User: I want to learn what makes a binder better against this target, a peptidyl-prolyl cis-trans isomerase from Hexamita inflata. These are the two chains.
Target: MLFSCVLAQQYMKVTHHAVLDIFNLNQPIGQIRIALFGADYPNIVSNFMQLANGPENRQYAYCPFHSIIKNFMIQTGDFQRGDGRGKAILIQEPLETIQRNMPTTYSVAQTDGSQFYIVTGKQNHMKDPVFGHVIEGHYLVNWINEQNVDILNRPLSRIDIGGSRAEPVQEYILRIND
Starting binder: MKRSRVYSYNDLTPEEQKEAIKELAEEGNIDDLEYVAKQYKWLASQDIADAKEYGKLEKFVKELLKELRR

Structure prediction before any mutation:
């Protein structure tokens, strides 16, 4: 009980930033900026970078948020199918599987191939690799979290990545509080 | 009459979720049922208050899948 009140502090080396331009019903509604942990997750981040900067047909642009589970996570990144069933990746190397940090709200975690989700609640027992963290656009993540969904957790109105880009940054240490 | 499309996942009771799942099964939507089962399995593995109920819902979906695959 007492330990549930202790702040979990984590320090992660940031090597890249990604920006996702978010659209709702073909209208831009803002941007999400993600700090990426390429030192700890070189293969996941390499794959992510290729899709963030990729050409049509192999890119995160136009991927819908295909699953929203309120106060748990919002999920996207299925460039192959757009529906959560695609498992494709672009790199030859296997993606890292070991979790090296605890997920917190706004953690970005890898799942099913190139798919990723953004944590919107606490998920201390999840084992997916946390390869990034949202550093700008928290209001937009929260807005997506609140949207109505069907039985498959599909948003009732389309929310998607209308564009994306990612770039190396001068490396720095990000302090993540729980 | 169909279930409302405006409710979030958190707004449906377990019985309402079962009714929507039955509609998917009646439509023969095996791929959607497999997806729903995977999501319930993932939710059942979480440290959340409703985990046990999600486990029951996963089992319900899997039984419907067995019937459809005969």
């Amino acid at each position: 009980m007492l330990f549930s009140c202790v702040l979990a502090q984590q320090y992660m080396k940031v090597t890249h930033h990604a920006v996702l331009d978010i659209f709702n019903l073909n209208q831009p509604i803002g941007q999400i900026r993600i700090a990426l942990f390429g030192a700890d997750y070189p293969n996941i981040v390499s794959n992510f970078m290729q899709l963030a900067n990729g050409p049509e047909n192999r890119q995160y642009a136009y991927c819908p948020f295909h699953s929203i589970i309120k106060n748990f996570m919002i999920q996207t990144g299925d460039f192959q199918r757009g529906d959560g069933r695609g498992k494709a990746i672009l790199i030859q190397e296997p993606l890292e599987t070991i979790q090296r940090n605890m997920p917190t709200t706004y953690s970005v975690a890898q799942t099913d191939g190139s798919q990723f989700y953004i944590v919107t609640g606490k998920q201390n027992h999840m084992k997916d690799p946390v390869f990034g963290h949202v550093i700008e656009g928290h209001y937009l993540v929260n807005w997506i979290n609140e949207q109505n969904v069907d039985i498959l957790n599909r948003p009732l109105s389309r929310i998607d990545i209308g564009g994306s880009r990612a770039e190396p940054v001068q490396e720095y240490i990000l302090r993540i509080n729980d | 009459m169909k279930r409302s499309r405006v409710y979030s996942y958190n707004d449906l009771t377990p019985e309402e979720q079962k009714e929507a799942i039955k509609e998917l099964a009646e439509e023969g939507n095996i791929d959607d049922l497999e997806y729903v089962a995977k999501q319930y399995k993932w939710l059942a593995s979480q440290d959340i208050a409703d985990a046990k109920e999600y486990g029951k819902l996963e089992k319900f979906v899997k039984e419907l899948l067995k019937e459809l695959r005969r």
How does the starting design sit?

Expert: The 70-residue binder uses a loop and two helices. In the loop, the backbone of V6 hydrogen-bonds to target N148, and Y9 lies against N153. On the first helix, A20 and L24 meet I151. On the second, D32 forms a salt bridge with R85, K38 forms one with D112, Q39 hydrogen-bonds to S67 and N153, and Y35 covers G84, R85, L152 and R154. W42 and L43 then reach a greasy patch around F72, with Q46 beside it. All of this, poses and binding changes alike, is what a computational model predicts, not what anyone has observed.

User: The first candidate carries V6I, Y9R and L12A. V6 also touches L156, and L12 has no steady target contact. Does this set leave the binding affinity of the binder intact?

Expert: Yes, predicted affinity is intact, so the template stays as it was. I6 keeps L156 but loses the backbone hydrogen bond to N148, R9 has only slight contact with N153, and A12 still touches nothing steadily. The small losses have no clear predicted cost.

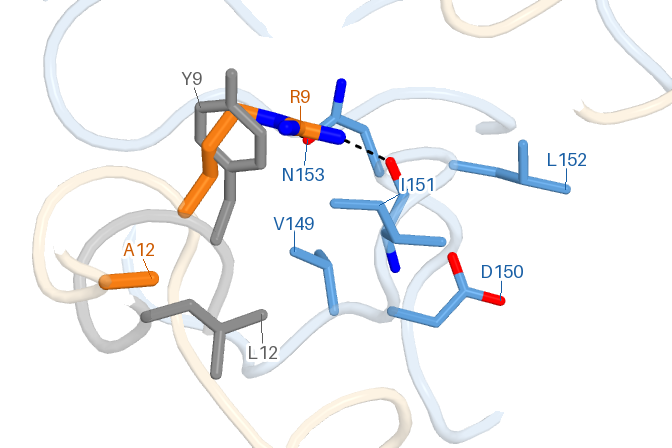
Y9R and L12A near target residues V149 to N153, with the old side chains in gray, the new ones in orange and the target in blue. Dashes in these pictures mark polar contacts in a single prediction; the discussion ignores those that don't recur across predictions.

User: Next, S8D with L43I. S8 grazes Q147, N148 and V149, while L43 sits on I69 and F72. Before I put the pair on the order sheet, tell me: does it hurt binding to the target?

Expert: No, it's predicted to be essentially neutral, and the template is unchanged. D8 gains a salt bridge with K70, I43 keeps both greasy neighbors, and V6 loses L156. Swapping one oily side chain for another of the same size plausibly changes little at position 43; the new salt bridge brings no visible predicted gain.

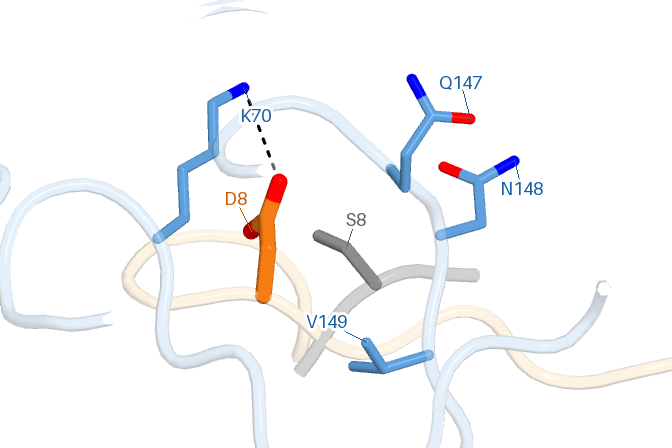
S8D beside target residues K70, Q147, N148 and V149.

User: Now R5K and Y9S. R5 makes only passing contact with V149 and L156; Y9 rests on N153. Rate the pair: helps, hurts, or neutral?

Expert: Helps, by a plain margin in the prediction. Both substitutions enter the template. S9 now hydrogen-bonds to N153, while K5 has no steady contact. A small polar serine probably suits polar N153, though the two changes were not separated.

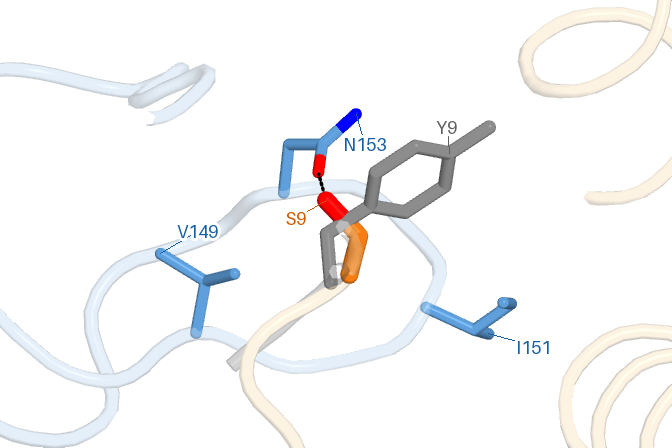
Y9S beside target residues V149, I151 and N153.

User: On that new template, take Y7L, L43E and D47M. Y7 shares a backbone-to-backbone hydrogen bond with V149, L43 covers I69 and F72, and D47 touches N124 and H125. Would you kindly tell me whether this variant is a gain or a loss for binding, in your view?

Expert: Seemingly a loss, and a large one as predicted; the template stands. The model can no longer place the binder reliably, so no new contacts can be read. L43E puts a negative charge where an oily side chain met I69 and F72, a likely problem, but the other two substitutions could share the blame.

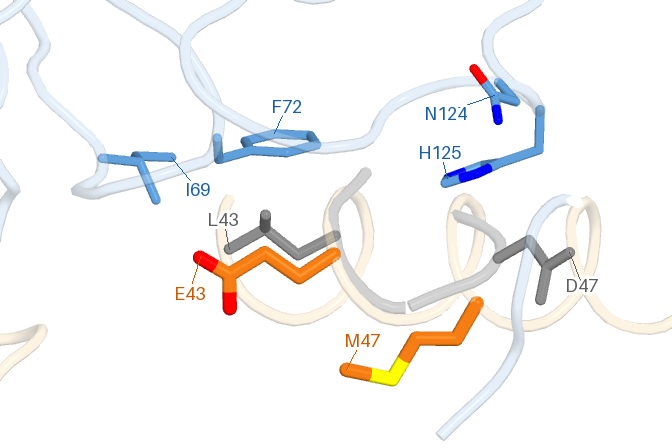
L43E and D47M near target residues I69, F72, N124 and H125.

User: Then Q17K, A20V and I48H. Q17 and A20 both touch I151, and I48 touches F72. Does this variant enhance binding of the binder to the target?

Expert: Yes, it is predicted to enhance binding, plainly, and all three substitutions join the template. Each new side chain keeps its old partner. Nearby, S8 gains N148 and a hydrogen bond to the backbone of V149, and S9 gains a backbone-to-backbone bond with V149. V6 loses L156, and Y35 loses its hydrogen bond to R154. Valine offers I151 more oily surface than alanine, which may help, but no single change can be credited.

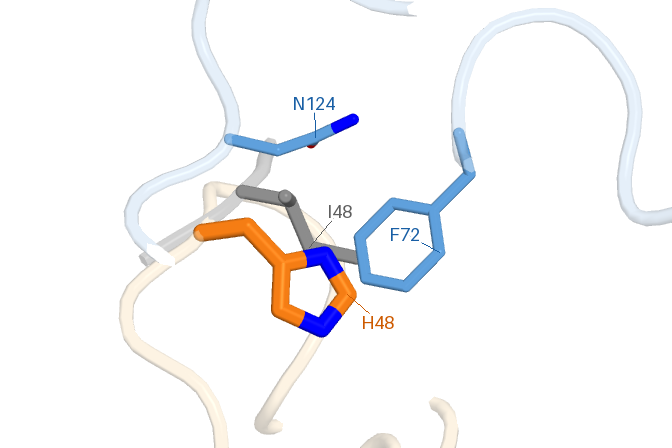
I48H beside target residues F72 and N124.

User: The next candidate has V6F, Y7S and Q46Y. V6 now lacks a steady contact, Y7 lies on D150, and Q46 lies on F72. Does it leave the binding affinity of the binder intact?

Expert: Yes, affinity is predicted to be intact; the template doesn't change. Y46 spreads over F72, H125 and M126, but H48 loses F72. S7 only grazes V149, F6 finds nothing, and S9 picks up D150 and I151. Gains and losses seem to cancel.

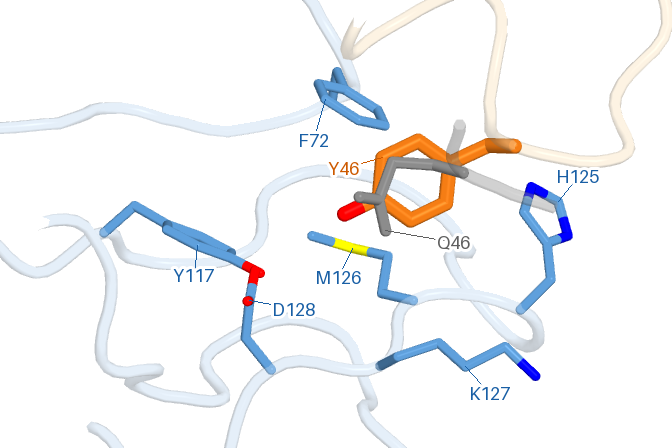
Q46Y among target residues F72, Y117, H125, M126, K127 and D128.

User: What about D31F with D32G? The backbone of D31 hydrogen-bonds to R85, and D32 pairs with R85 in a salt bridge while touching L152. Before I put it on the order sheet, tell me: does it hurt binding?

Expert: Yes, predicted binding suffers badly, and the template is kept. F31 lies against R85, but its backbone hydrogen bond is gone. G32 has no side chain to answer the arginine's positive charge, and Y35 also leaves G84 and R85. Losing the salt bridge is the likeliest reason, though both positions changed.

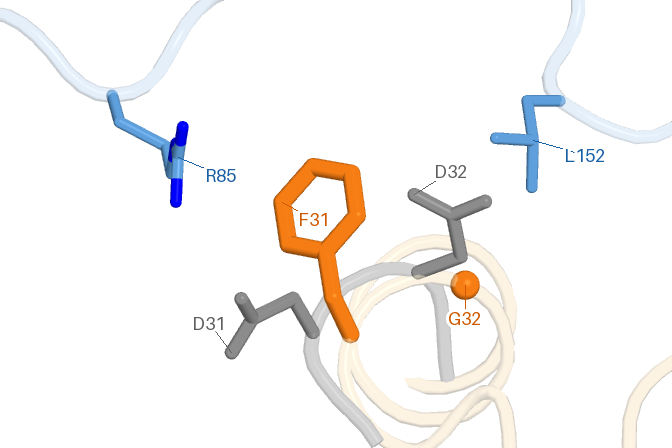
D31F and D32G facing target residues R85 and L152.

User: Take Y7S and Q46Y again, this time without V6F. The old contacts are the same: Y7 on D150, Q46 on F72. Rate it: helps, hurts, or neutral?

Expert: Neutral, by the prediction, with no change to the template. Y46 reaches F72 and H125, H48 again loses F72, and S9 again gains D150 and I151. Since the result matches the version with V6F, that substitution seems to add little here.

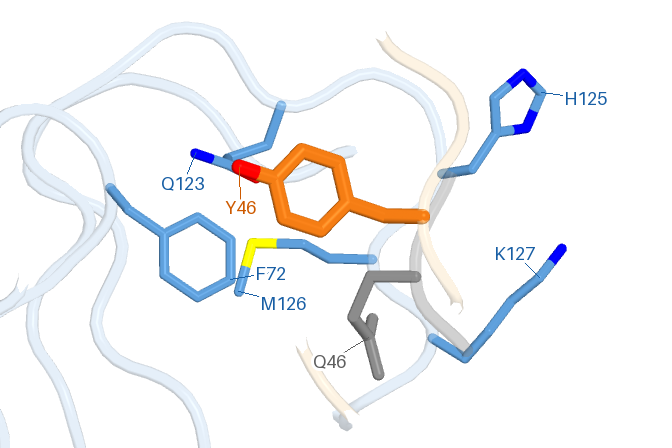
Q46Y among target residues F72, Q123, H125, M126 and K127.

User: Now Y7H, Y35F and K38L. Y7 touches D150; Y35 covers G84, R85, L152 and R154; K38 bridges to D112, with like-charged K87 close by. Would you kindly tell me whether this variant is a gain or a loss, in your view?

Expert: Seemingly a large loss, as modelled, so the template holds. L38 has no steady contact, F35 keeps only G84 and R85, and H7 just brushes V149. S9 and D47 gain hydrogen bonds that don't make up for it. Uncharged leucine cannot pair with D112, a probable contributor among three changes.

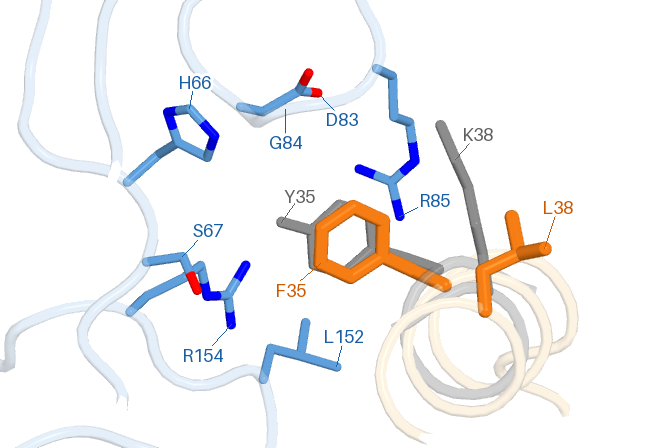
Y35F and K38L near target residues H66, S67, D83, G84, R85, L152 and R154.

User: L24P with W42F, then. L24 lightly touches I151, and W42 spans F72, M73, Y117 and M126. Does the variant enhance binding of the binder to the target?

Expert: No, it is predicted to reduce binding sharply; the template remains. F42 keeps F72 alone, P24 touches nothing steadily, and D47 loses H125. The smaller ring covers less of the greasy patch, but proline also tends to disrupt helices, so the cause stays open.

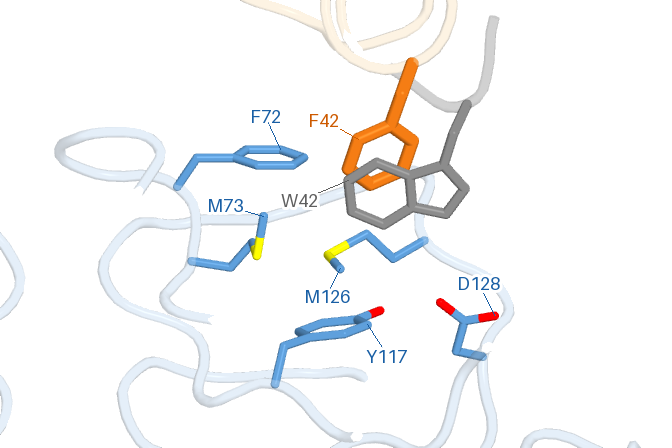
W42F among target residues F72, M73, Y117, M126 and D128.

User: Consider K38L again, now with Y7V and with Y35 left alone. K38 still pairs with D112, and Y7 with D150. Does the variant leave the binding affinity intact?

Expert: No, predicted affinity drops a long way, and the template is unchanged. L38 again finds no steady partner, V7 only skims V149, and I21 slips off I151. With Y35 intact, the loss of K38's charge looks the more likely culprit, though position 7 changed both times.

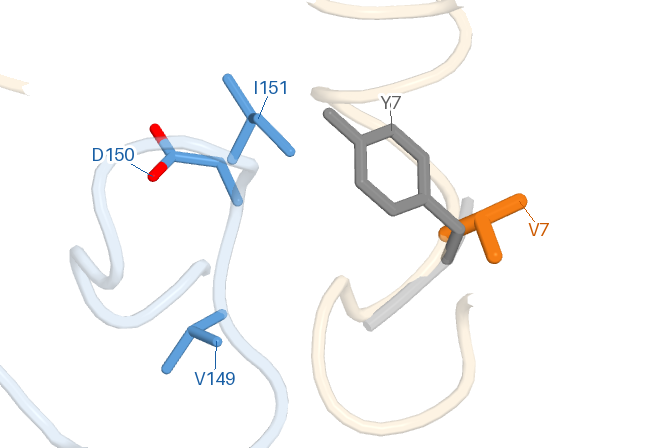
Y7V near target residues V149, D150 and I151.

User: S8H and W42L next. S8 touches N148 and hydrogen-bonds to the backbone of V149; W42 has its four partners as before. Before I put it on the order sheet, tell me: does it hurt binding?

Expert: Yes, predicted binding suffers heavily; the template stays. L42 holds F72 and M126 but drops M73 and Y117. H8 hydrogen-bonds to N148 yet gives up V149, and I21 and D47 lose contacts too. Leucine has less surface than tryptophan to cover the patch, a likely part of the loss.

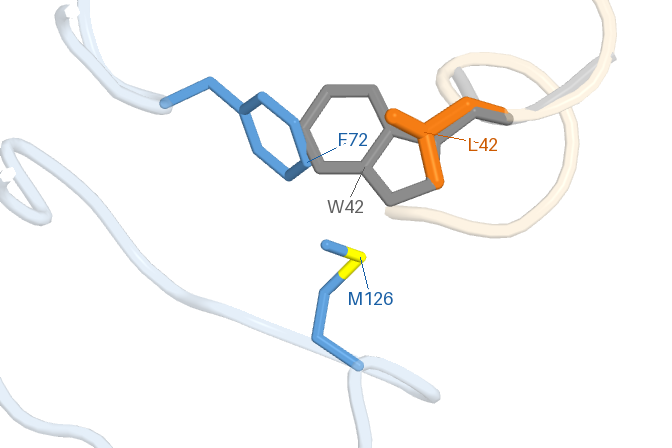
W42L near target residues F72 and M126, with the old binder laid onto the new pose.

User: Rate Q39E with H48I: helps, hurts, or neutral? Q39 hydrogen-bonds to S67, N153 and the backbone of L152, and H48 sits on F72.

Expert: Hurts, plainly though not drastically in the prediction, so the template is retained. E39 keeps S67 and N153 but loses the L152 backbone. I48 still meets F72. In the loop, S8 loses N148 and V149, while Y7 takes over a backbone bond to V149. Glutamate's negative charge may suit this spot less than neutral glutamine.

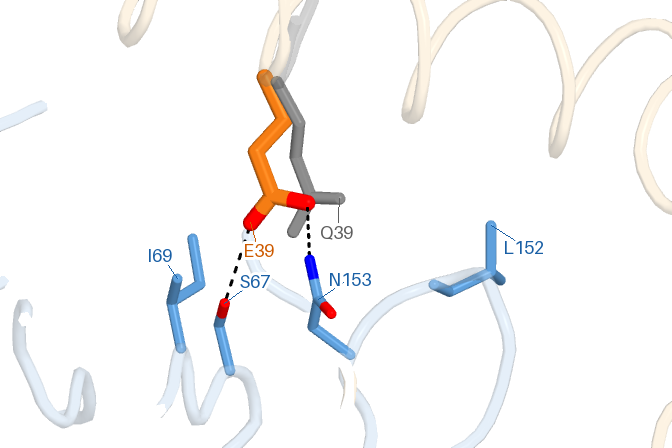
Q39E among target residues S67, I69, L152 and N153.

User: And Q39H with Y7D? Q39 has the same three hydrogen-bonding partners, and Y7 lies on D150. Would you kindly tell me whether it is a gain or a loss, in your view?

Expert: Seemingly a loss, predicted to be large; the template stands. H39 also keeps S67 and N153 but misses the L152 backbone. D7 brushes N148 and V149, and N10 and I21 lose K70 and I151. An acidic side chain near D150 may be unwelcome, but the two effects can't be separated.

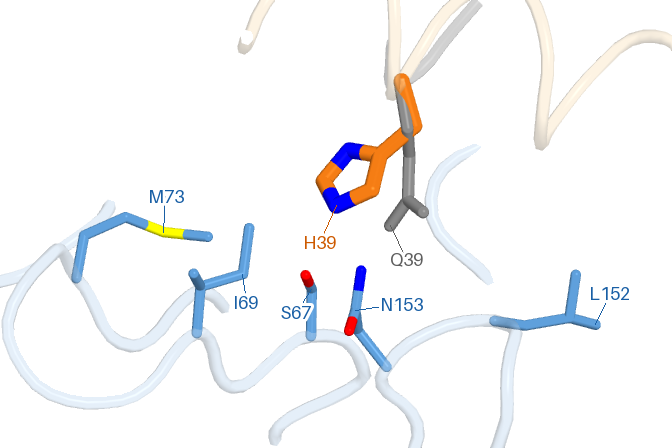
Q39H among target residues S67, I69, M73, L152 and N153.

User: Next, L12F and Q46D. L12 barely meets I151, and Q46 rests on F72. Does the variant enhance binding of the binder to the target?

Expert: No, it is predicted to reduce binding greatly, leaving the template alone. Yet F12 gains D150 and I151, and D46 adds Q123 and a hydrogen bond to the backbone of N124. S8 and S9 do lose their bonds to V149, but the contacts don't fully explain so large a drop.

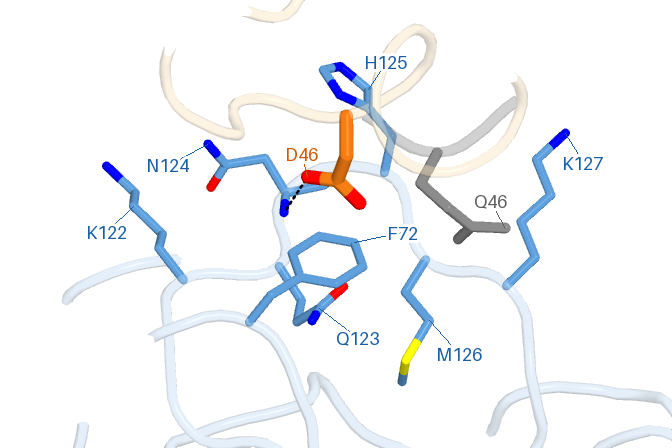
Q46D among target residues F72, K122, Q123, N124, H125, M126 and K127.

User: Now S8N with V36L. S8 touches N148 and bonds to the V149 backbone, and V36 lies on L152. Does this leave the binding affinity intact?

Expert: No, affinity is actually predicted to increase, plainly, and both substitutions are carried forward. N8 keeps the old contacts and adds a hydrogen bond to N148. L36 stays on L152, and S9 gains V149 and hydrogen bonds to the backbones of D150 and I151. Asparagine's polar side chain probably suits N148, though V36L may contribute.

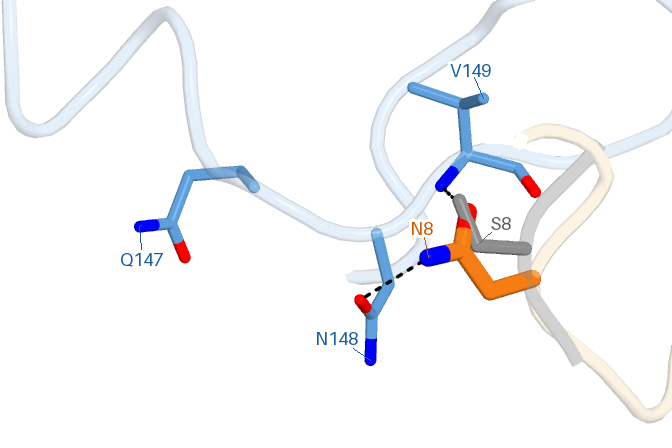
S8N beside target residues Q147, N148 and V149.

User: So which design ends up best, and what does this target want from a binder?

Expert: The last template is the overall best, predicted to bind far better than the start. It carries R5K, S8N, Y9S, Q17K, A20V, V36L and I48H.
Final binder: MKRSKVYNSNDLTPEEKKEVIKELAEEGNIDDLEYLAKQYKWLASQDHADAKEYGKLEKFVKELLKELRR

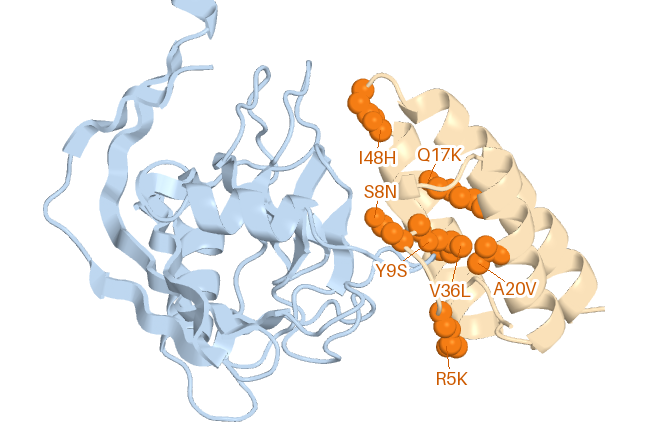
The whole final complex, with the target in pale blue, the binder in pale orange and the side chains that differ from the start as orange spheres.

The predictions favor small polar side chains at loop positions 8 and 9, facing N148 to N153: asparagine and serine appear in the improved designs. On the first helix, oily residues at 20, 21 and 24 suit I151. On the second, they favor keeping acidic D32 opposite R85, basic K38 opposite D112, and neutral Q39 by S67, L152 and N153. Broad, aromatic W42 and an oily residue at 43 belong on the patch around F72; isoleucine does as well as leucine at 43. Position 46 tolerates tyrosine.

What to avoid, on the same evidence, is removing the charges at 32 or 38, shrinking W42, or placing an acid at 43. Every one of those losses came with other substitutions, so treat them as strong suspicions. Contact counting alone is a poor guide too: Q46D with L12F gained several contacts and still fell far behind.